# Nanobody variants against PemK

The target is the bacterial growth inhibitor PemK.

Target sequence: MHKVGDIVLTPFPFTDLSGNKVRPALILGVQGGGDDVAVCFISSIPKNKSHKFDILIDSKDSYFPKTGLKLKSVIKATKIATLDKIVMLGKIGELDDKTMGKVKNVLKTYFEI

Starting nanobody, numbered sequentially along the chain: ELQLVESGGGLVQAGGSLTVSCAASGFPINEVWMGWSRQAPGKERELVAGIYGEEEPDFADTVKGRFTISRDNAKNTLYLQMNSLKPEDTAMYYCARTIELRGSPDWRLYWGQGTQVTVSG

The predicted pose of the binder on its target:
């Protein structure tokens, strides 16, 4: 369940417990022995120009069905959260290695590492 | 119309087994995320198990190895098979499905009304 590159469903927003909304998220990091998982969120394509750190998941890509997503979407790579794994609903799919490589490169740039 | 109806709860002794069911209507259960949560009195709701498409089912660590989740598409029914039950498994068990939000990658949870499972002794 908890592997880097997995796409999972998780409640959102966590600070607002009045809603029943869940959002797809990409697992970025998993600690061995701990309950915490680092994720970034996946959202709709903005009507305006997307952020330079956003990464498109195009529904026309042959890999798209394996993501578990319903429509083309954007990885909000810098919208990062640490979640307790017990609140996550579970895996709906996974990201391919090429796109995961793009995510990792964006994070290196963003974190200056 | 969309409905989730849980059944099969009851009183069972520690070490025993019980299967709870969730009859769904208005949608095919194999096309959405389906799952179970539970809530004991005075505690937060916790996710127990989930299943989506052909992915491996997910389980809470507290029930892993003791519980299984399955679908019967012909009856449009979700099951939670609970073995080696413990008093701490006592809770109201809720069936859940996801609802896709049109034009959004976001989803919404829809919960059933629950079925009580009580594990004694």
């Amino acid at each position: 369940m908890h592997k880097v590159g997995d796409i999972v469903l998780t409640p959102f927003p966590f600070t607002d417990l009045s809603g029943n909304k869940v959002r797809p998220a990409l697992i970025l990091g998993v600690q061995g022995g701990g309950d915490d998982v680092a994720v970034c969120f996946i959202s709709s394509i903005p009507k305006n120009k997307s952020h330079k750190f956003d990464i498109l998941i195009d529904s026309k890509d042959s890999y798209f069905p394996k993501t578990g997503l319903k429509l083309k979407s954007v990885i909000k790579a810098t919208k990062i959260a640490t979640l307790d794994k017990i609140v996550m609903l579970g895996k709906i799919g996974e990201l391919d290695d090429k796109t995961m490589g793009k995510v990792k490169n964006v994070l290196k740039t963003y974190f200056e590492i | 119309e969309l409905q989730l109806v849980e059944s099969g709860g009851g009183l069972v002794q520690a070490g025993g087994s019980l299967t709870v069911s969730c009859a769904a209507s208005g949608f095919p259960i194999n096309e959405v995320w389906m799952g179970w949560s539970r809530q004991a009195p005075g505690k937060e709701r916790e996710l127990v198990a989930g299943i989506y498409g052909e992915e491996e089912p997910d389980f809470a660590d507290t029930v892993k190895g003791r519980f299984t989740i399955s679908r019967d598409n012909a009856k449009n029914t979700l099951y939670l098979q609970m073995n080696s039950l413990k008093p701490e498994d006592t809770a109201m068990y809720y069936c859940a499905r996801t609802i896709e939000l049109r034009g959004s990658p976001d989803w919404r949870l829809y919960w059933g009304q629950g079925t009580q499972v009580t594990v004694s002794g």

All structures and binding effects here are computed estimates, untested by experiment.

Mutant 1. S104→R replaces a serine in the binder's CDR3 that only grazes target L71. With this swap, binding is predicted to go down sharply. The model finds no reliable placement for the mutant, so there are no new contacts to read, though a long, charged side chain may be hard to fit here. The starting design remains the current lead.

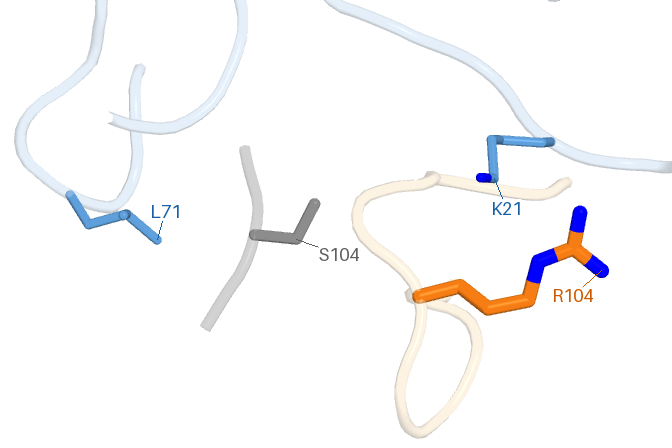
S104→R laid onto the earlier design's pose, with the old side chain in gray, the new one in orange and target K21 and L71 in blue. These views use one predicted model apiece and draw its polar contacts as dashes; the discussion ignores those that don't recur across predictions.

Mutant 2. D106→E lengthens a CDR3 acid that lies against target K21 and R23 and forms salt bridges with them. The swap yields a binder predicted to be about equivalent to the current lead. E106 still touches both residues but pairs its charge only with K21, and nearby contacts shift, with binder P105 leaving target S43 and S44. Keeping the negative charge seems to be enough to hold level. The lead retains D106.

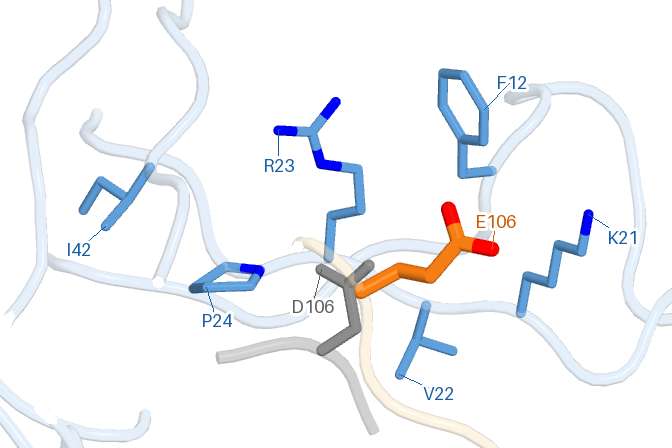
D106→E with target K21, V22, R23 and P24.

Mutant 3. W107→Y changes a CDR3 tryptophan that rests on target L9, V22 and K70 and shares a backbone hydrogen bond with V22. For this swap, predicted binding is higher. Y107 keeps that bond and the contacts with L9 and K70, while its packing against V22 drops away. The smaller ring may sit more comfortably, but the contacts do not explain the gain. This mutant becomes the current lead.

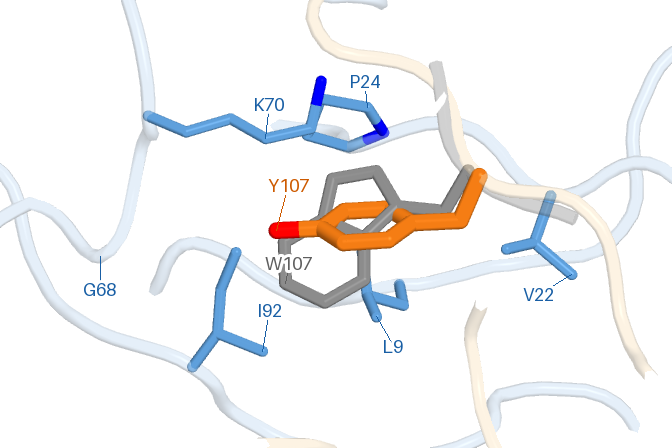
W107→Y with target L9, V22 and K70.

Mutant 4. P105→V replaces a CDR3 proline nestled against target P24, S43, S44 and L71. If the swap is applied, binding is expected to stay flat. V105 keeps P24, S43 and L71 as packing partners and meets S44 through a backbone hydrogen bond. Another compact nonpolar residue can apparently stand in for proline. The lead is unchanged.

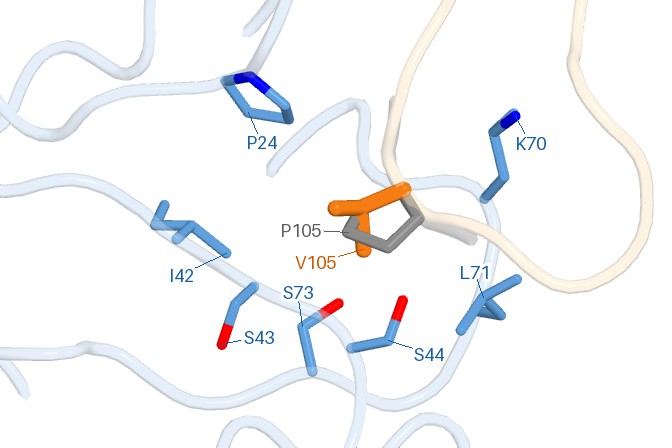
P105→V with target P24, S43, S44 and L71.

Mutant 5. D106→Y puts an aromatic ring in place of the aspartate paired with target K21 and R23. The swap yields a looser predicted binder. Y106 hydrogen-bonds to R23 and lies against R23, P24 and S43, but the salt bridges are gone. The new packing probably cannot repay the loss of charge pairing on this basic patch, and the swap is dropped.

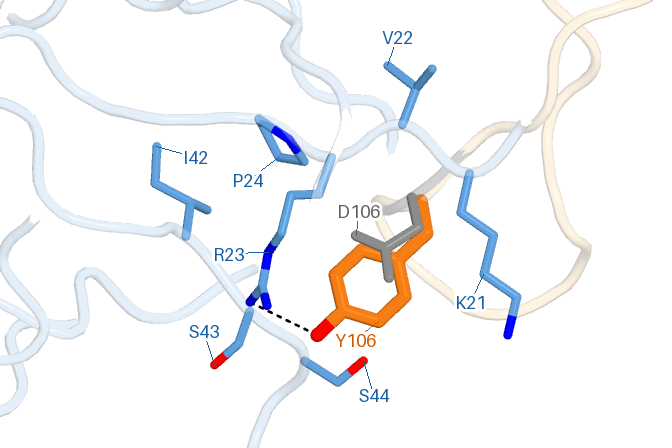
D106→Y with target K21, R23, P24 and S43.

Mutant 6. D106→F exchanges the same aspartate, the partner of target K21 and R23, for a wholly nonpolar ring. Predicted binding is lower than for the current lead. F106 touches target R23, P24 and S43 as tyrosine does, with no salt bridge or hydrogen bond. The two aromatic mutants together suggest that this position benefits more from charge than from bulk. D106 stays.

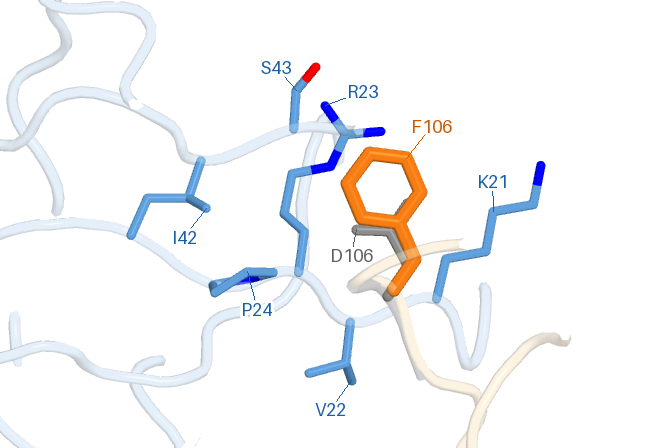
D106→F with target K21, R23, P24 and S43.

Mutant 7. Y107→K replaces the CDR3 ring that leans on target L9 and K70, at a position whose backbone bonds to V22. With this swap, binding is predicted to fall steeply. No dependable bound arrangement emerges. Lysine would take a flat surface away from L9 and bring a positive charge near K70, and either could plausibly hurt. The lead keeps Y107.

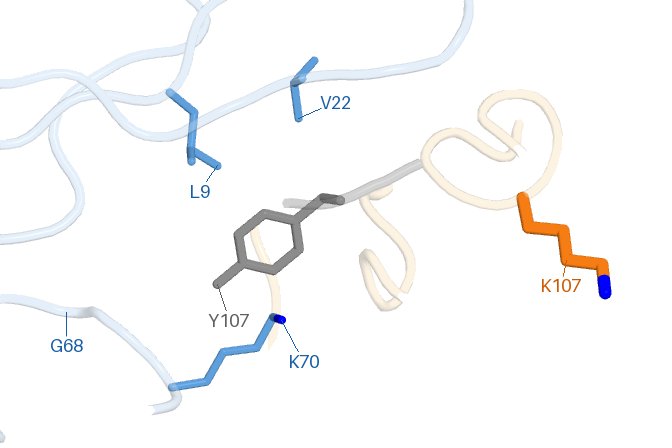
Y107→K laid onto the earlier design's pose, with target L9, V22, G68 and K70.

Mutant 8. D106→Q substitutes a neutral amide for the acid that bridges to target K21 and R23. The result is a much looser predicted binder, which the model cannot place with confidence. Glutamine is nearly the shape of the tolerated glutamate, so the missing charge is the likely cause. The aromatic mutants may lose less because their rings offer some packing in return. The lead is unchanged.

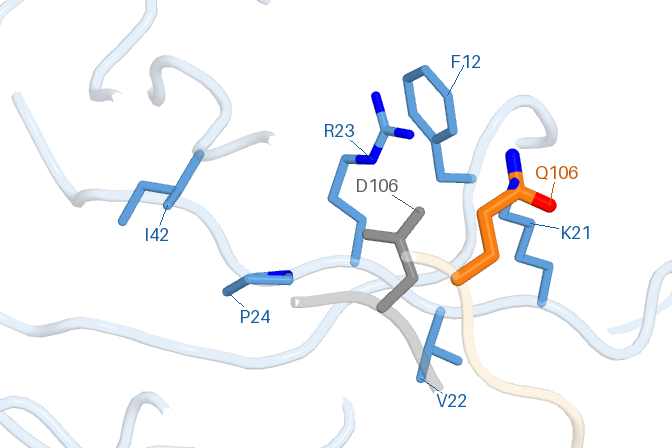
D106→Q laid onto the earlier design's pose, with target K21, V22 and R23.

Mutant 9. W33→Q alters a CDR1 tryptophan that lies on target L89 and hydrogen-bonds to its backbone. For this swap, computed binding is lower. Q33 touches target L9 and gives up both the packing and the bond at L89. A slim polar side chain seems a poor substitute for the broad indole on this hydrophobic surface. W33 stays.

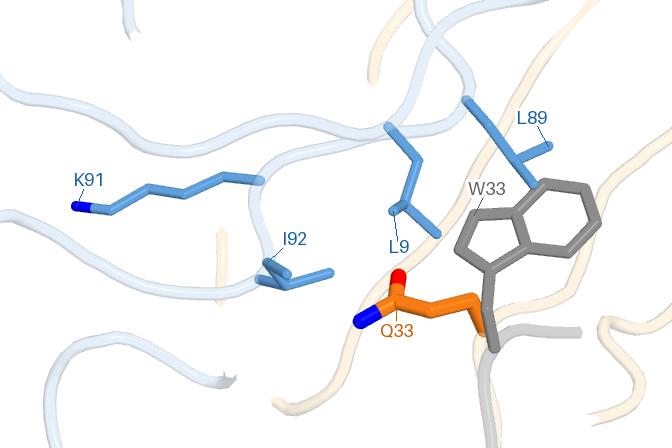
W33→Q with target L9, L89, K91 and I92.

Mutant 10. P105→D places an acid where the binder's proline meets target P24, S43, S44 and L71. If the swap is applied, binding is expected to go down. D105 hydrogen-bonds to S43 and packs against target R23 and I45, while neighboring binder D106 loses its salt bridge to K21. Since valine is tolerated, the position probably prefers a nonpolar residue, and an added acid may unsettle the one next door. The lead keeps P105.

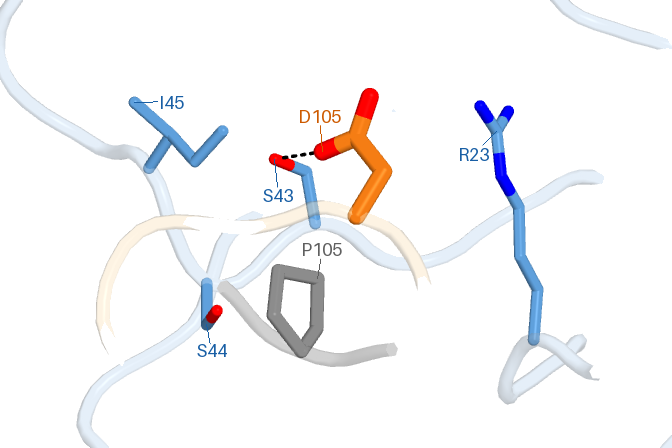
P105→D with the old binder laid onto the new pose, showing target R23, S43, S44 and I45.

Mutant 11. Y52→D replaces a CDR2 tyrosine that rests against target I92. The swap yields a tighter predicted binder. D52 sits against target G90 and hydrogen-bonds to the backbone of K91. Around it, binder W33 gains contact with G90 but loses its hydrogen bond to L89, and binder D58 gains K85 and I86. Binder L47 and E55 lose their packing on L89 and K91, respectively. A short hydrogen-bond acceptor may suit this exposed backbone, though the wider rearrangement could also contribute. The current lead is now Y52→D/W107→Y.

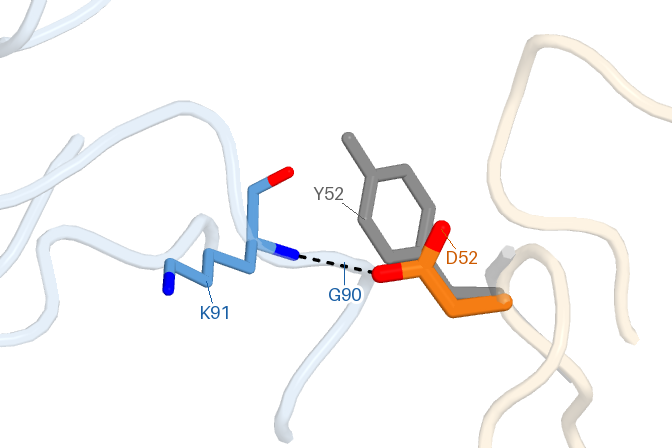
Y52→D with the old binder laid onto the new pose, showing target G90 and K91.

Mutant 12. W33→T shrinks the tryptophan, which in the current lead covers target L89 and G90. For this swap, predicted binding is far lower. T33 touches target L9 and L89 but not G90, and binder D52 loses its contact with G90 and its bond to the K91 backbone. The large ring may help hold this target loop in register with CDR2. The swap is dropped.

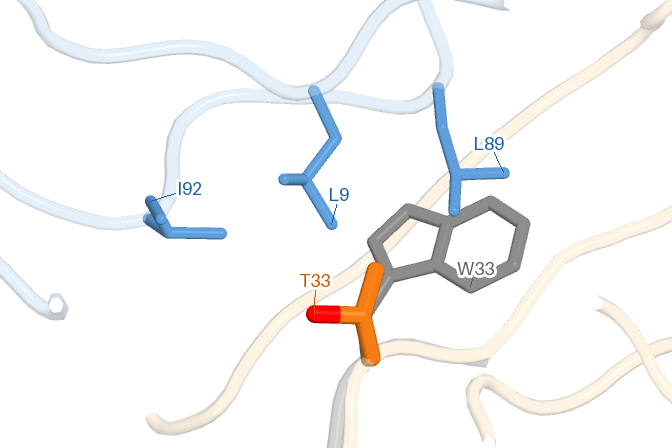
W33→T with the old binder laid onto the new pose, showing target L9, L89 and I92.

Mutant 13. W33→L puts an aliphatic side chain in place of the indole over target L89 and G90. With this swap, binding is predicted to go down sharply. L33 reaches target L9, L89, G90 and I92, while binder D52 stops packing against G90 and binder D58 leaves K85 and I86. Touching more residues need not mean a better fit, and tryptophan's size and flat shape probably matter beyond its hydrophobicity. W33 stays.

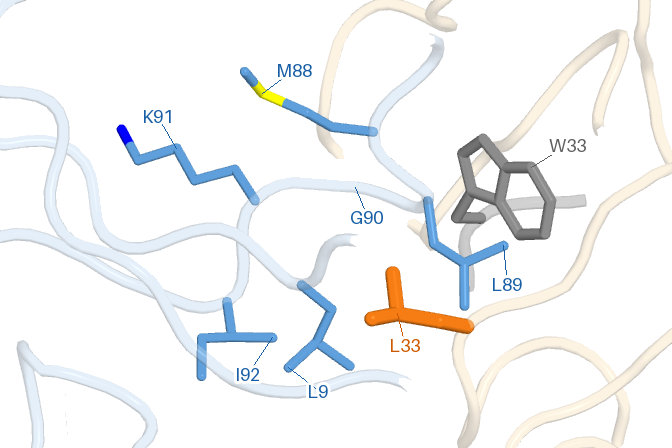
W33→L with target L9, L89, G90 and I92.

Mutant 14. G103→I adds a branched side chain at a CDR3 glycine in marginal contact with target L71. The swap yields a far looser predicted binder, with no trustworthy model of the complex. Isoleucine may crowd the target loop around L71, or CDR3 may need a backbone turn that glycine makes easily. The lead is unchanged.

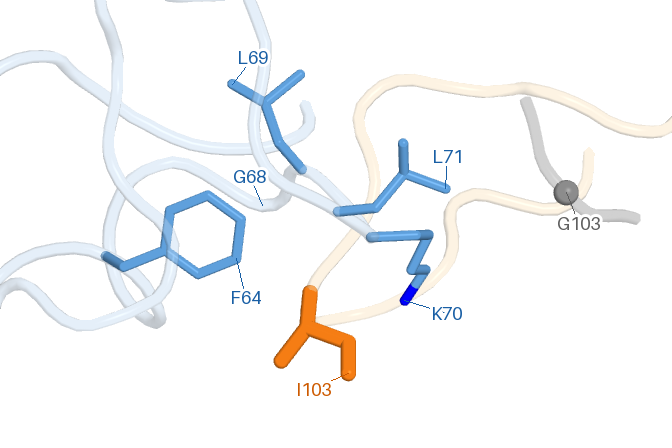
G103→I laid onto the earlier design's pose, with target G68, L69, K70 and L71.

Mutant 15. W33→Q is made again, now on the lead carrying D52, where the tryptophan lies across target L89 and G90. Predicted binding is far lower. This time the model settles on no convincing pose. The direction agrees with mutant 9, which suggests that the indole is needed with either residue at binder position 52. The lead keeps W33.

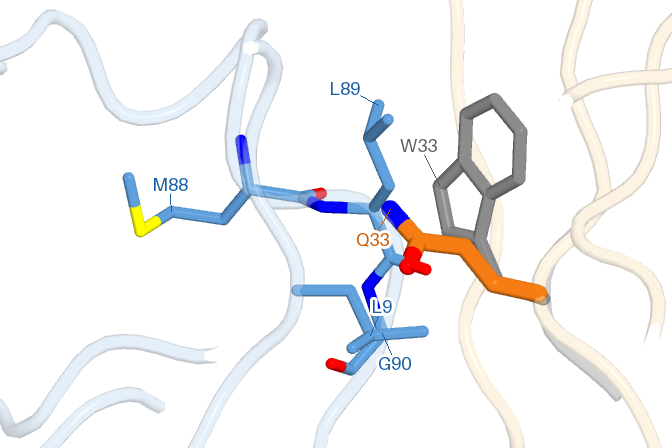
W33→Q laid onto the earlier design's pose, with target L9, M88, L89 and G90.

Mutant 16. Y107→F removes the hydroxyl from a tyrosine that now rests on target L9 and V22, with its backbone still bonded to V22. If the swap is applied, binding is expected to drop steeply. The mutant cannot be placed reliably. Tyrosine and tryptophan both combine a ring with a polar group, which may be what this site favors. However, the lead's contacts show no hydrogen bond from the hydroxyl, so the size of the loss is unexplained. Y107 stays.

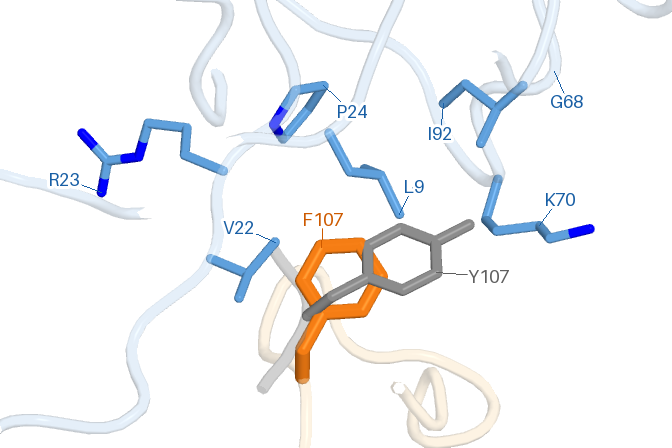
Y107→F laid onto the earlier design's pose, with target L9, V22, G68 and K70.

Mutant 17. E55→D shortens a CDR2 acid that hydrogen-bonds to the backbone of target M1. The swap yields a binder predicted to be tighter than the current lead. D55 lies against M1 without that bond. A shorter side chain has less freedom to lose on binding, which may help, but the contacts alone do not account for the improvement. The swap is carried forward.

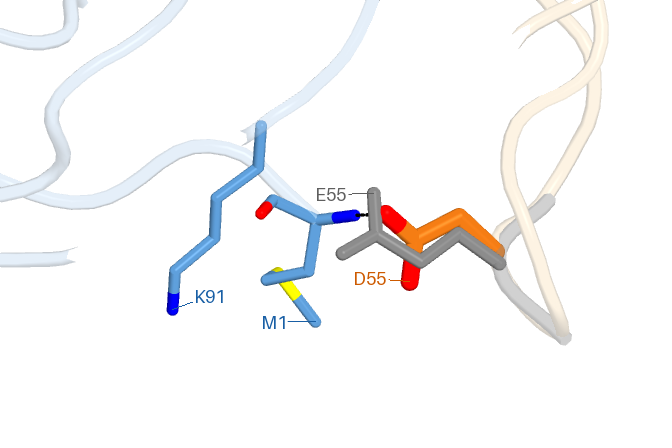
E55→D with target M1 and K91.

Mutant 18. G50→W puts an indole on a CDR2 glycine that just brushes target I86. For this swap, predicted binding is far lower. No credible bound pose is found. The ring probably has too little room between the nanobody and the target segment from K85 to G90. The lead keeps G50.

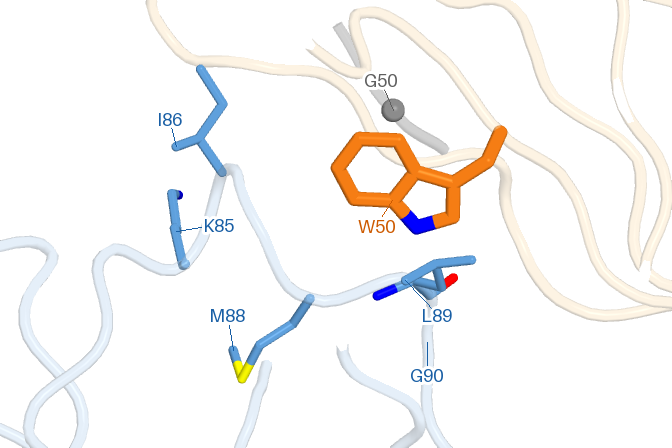
G50→W with target K85, I86, M88, L89 and G90.

The best design of the series is mutant 17, Y52→D/E55→D/W107→Y. It is predicted to bind far better than the starting nanobody, and its interface is modeled with confidence.

Final sequence: ELQLVESGGGLVQAGGSLTVSCAASGFPINEVWMGWSRQAPGKERELVAGIDGEDEPDFADTVKGRFTISRDNAKNTLYLQMNSLKPEDTAMYYCARTIELRGSPDYRLYWGQGTQVTVSG

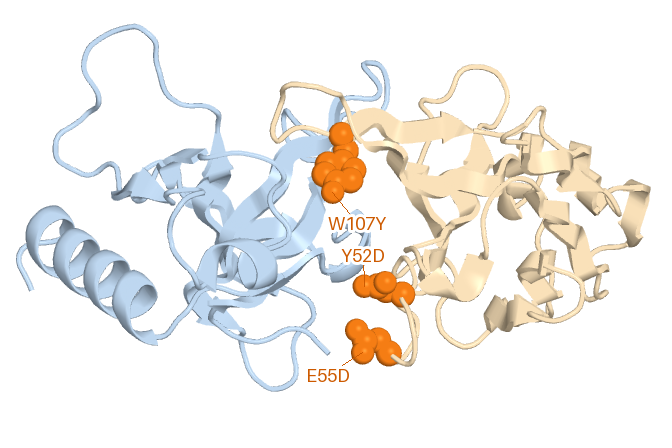
The whole final complex, with the target in pale blue, the binder in pale orange and the side chains that differ from the start as orange spheres.

Along the target loop from L89 to K91, the predictions favor a broad ring beside a short acid. Binder W33 covers L89 and G90, and glutamine, threonine and leucine all fall short there. Aspartate at binder position 52 reaches the K91 backbone and is preferred to tyrosine, while aspartate at 55, next to target M1, is preferred to glutamate.

In CDR3, the predictions favor an acid at 106, either aspartate or glutamate, facing target K21 and R23. They favor tyrosine at 107, over target L9 and V22, and a compact nonpolar residue such as proline or valine at 105, beside target S43. The backbones of binder Y107 and L109 also hydrogen-bond to those of target V22 and N20, respectively. Untested positions add further contacts in the final model: binder L47 meets target L17 and V87, D58 lies against target K85 and I86, and K64 pairs with target D35.

The changes to avoid, by these predictions, are a smaller side chain at binder position 33, a neutral residue at 106, aspartate at 105, and lysine or phenylalanine at 107. Light contact is also a poor sign of spare room: binder G50, G103 and S104 hardly touch the target, yet the bulky replacement tried at each brings a large loss in predicted binding.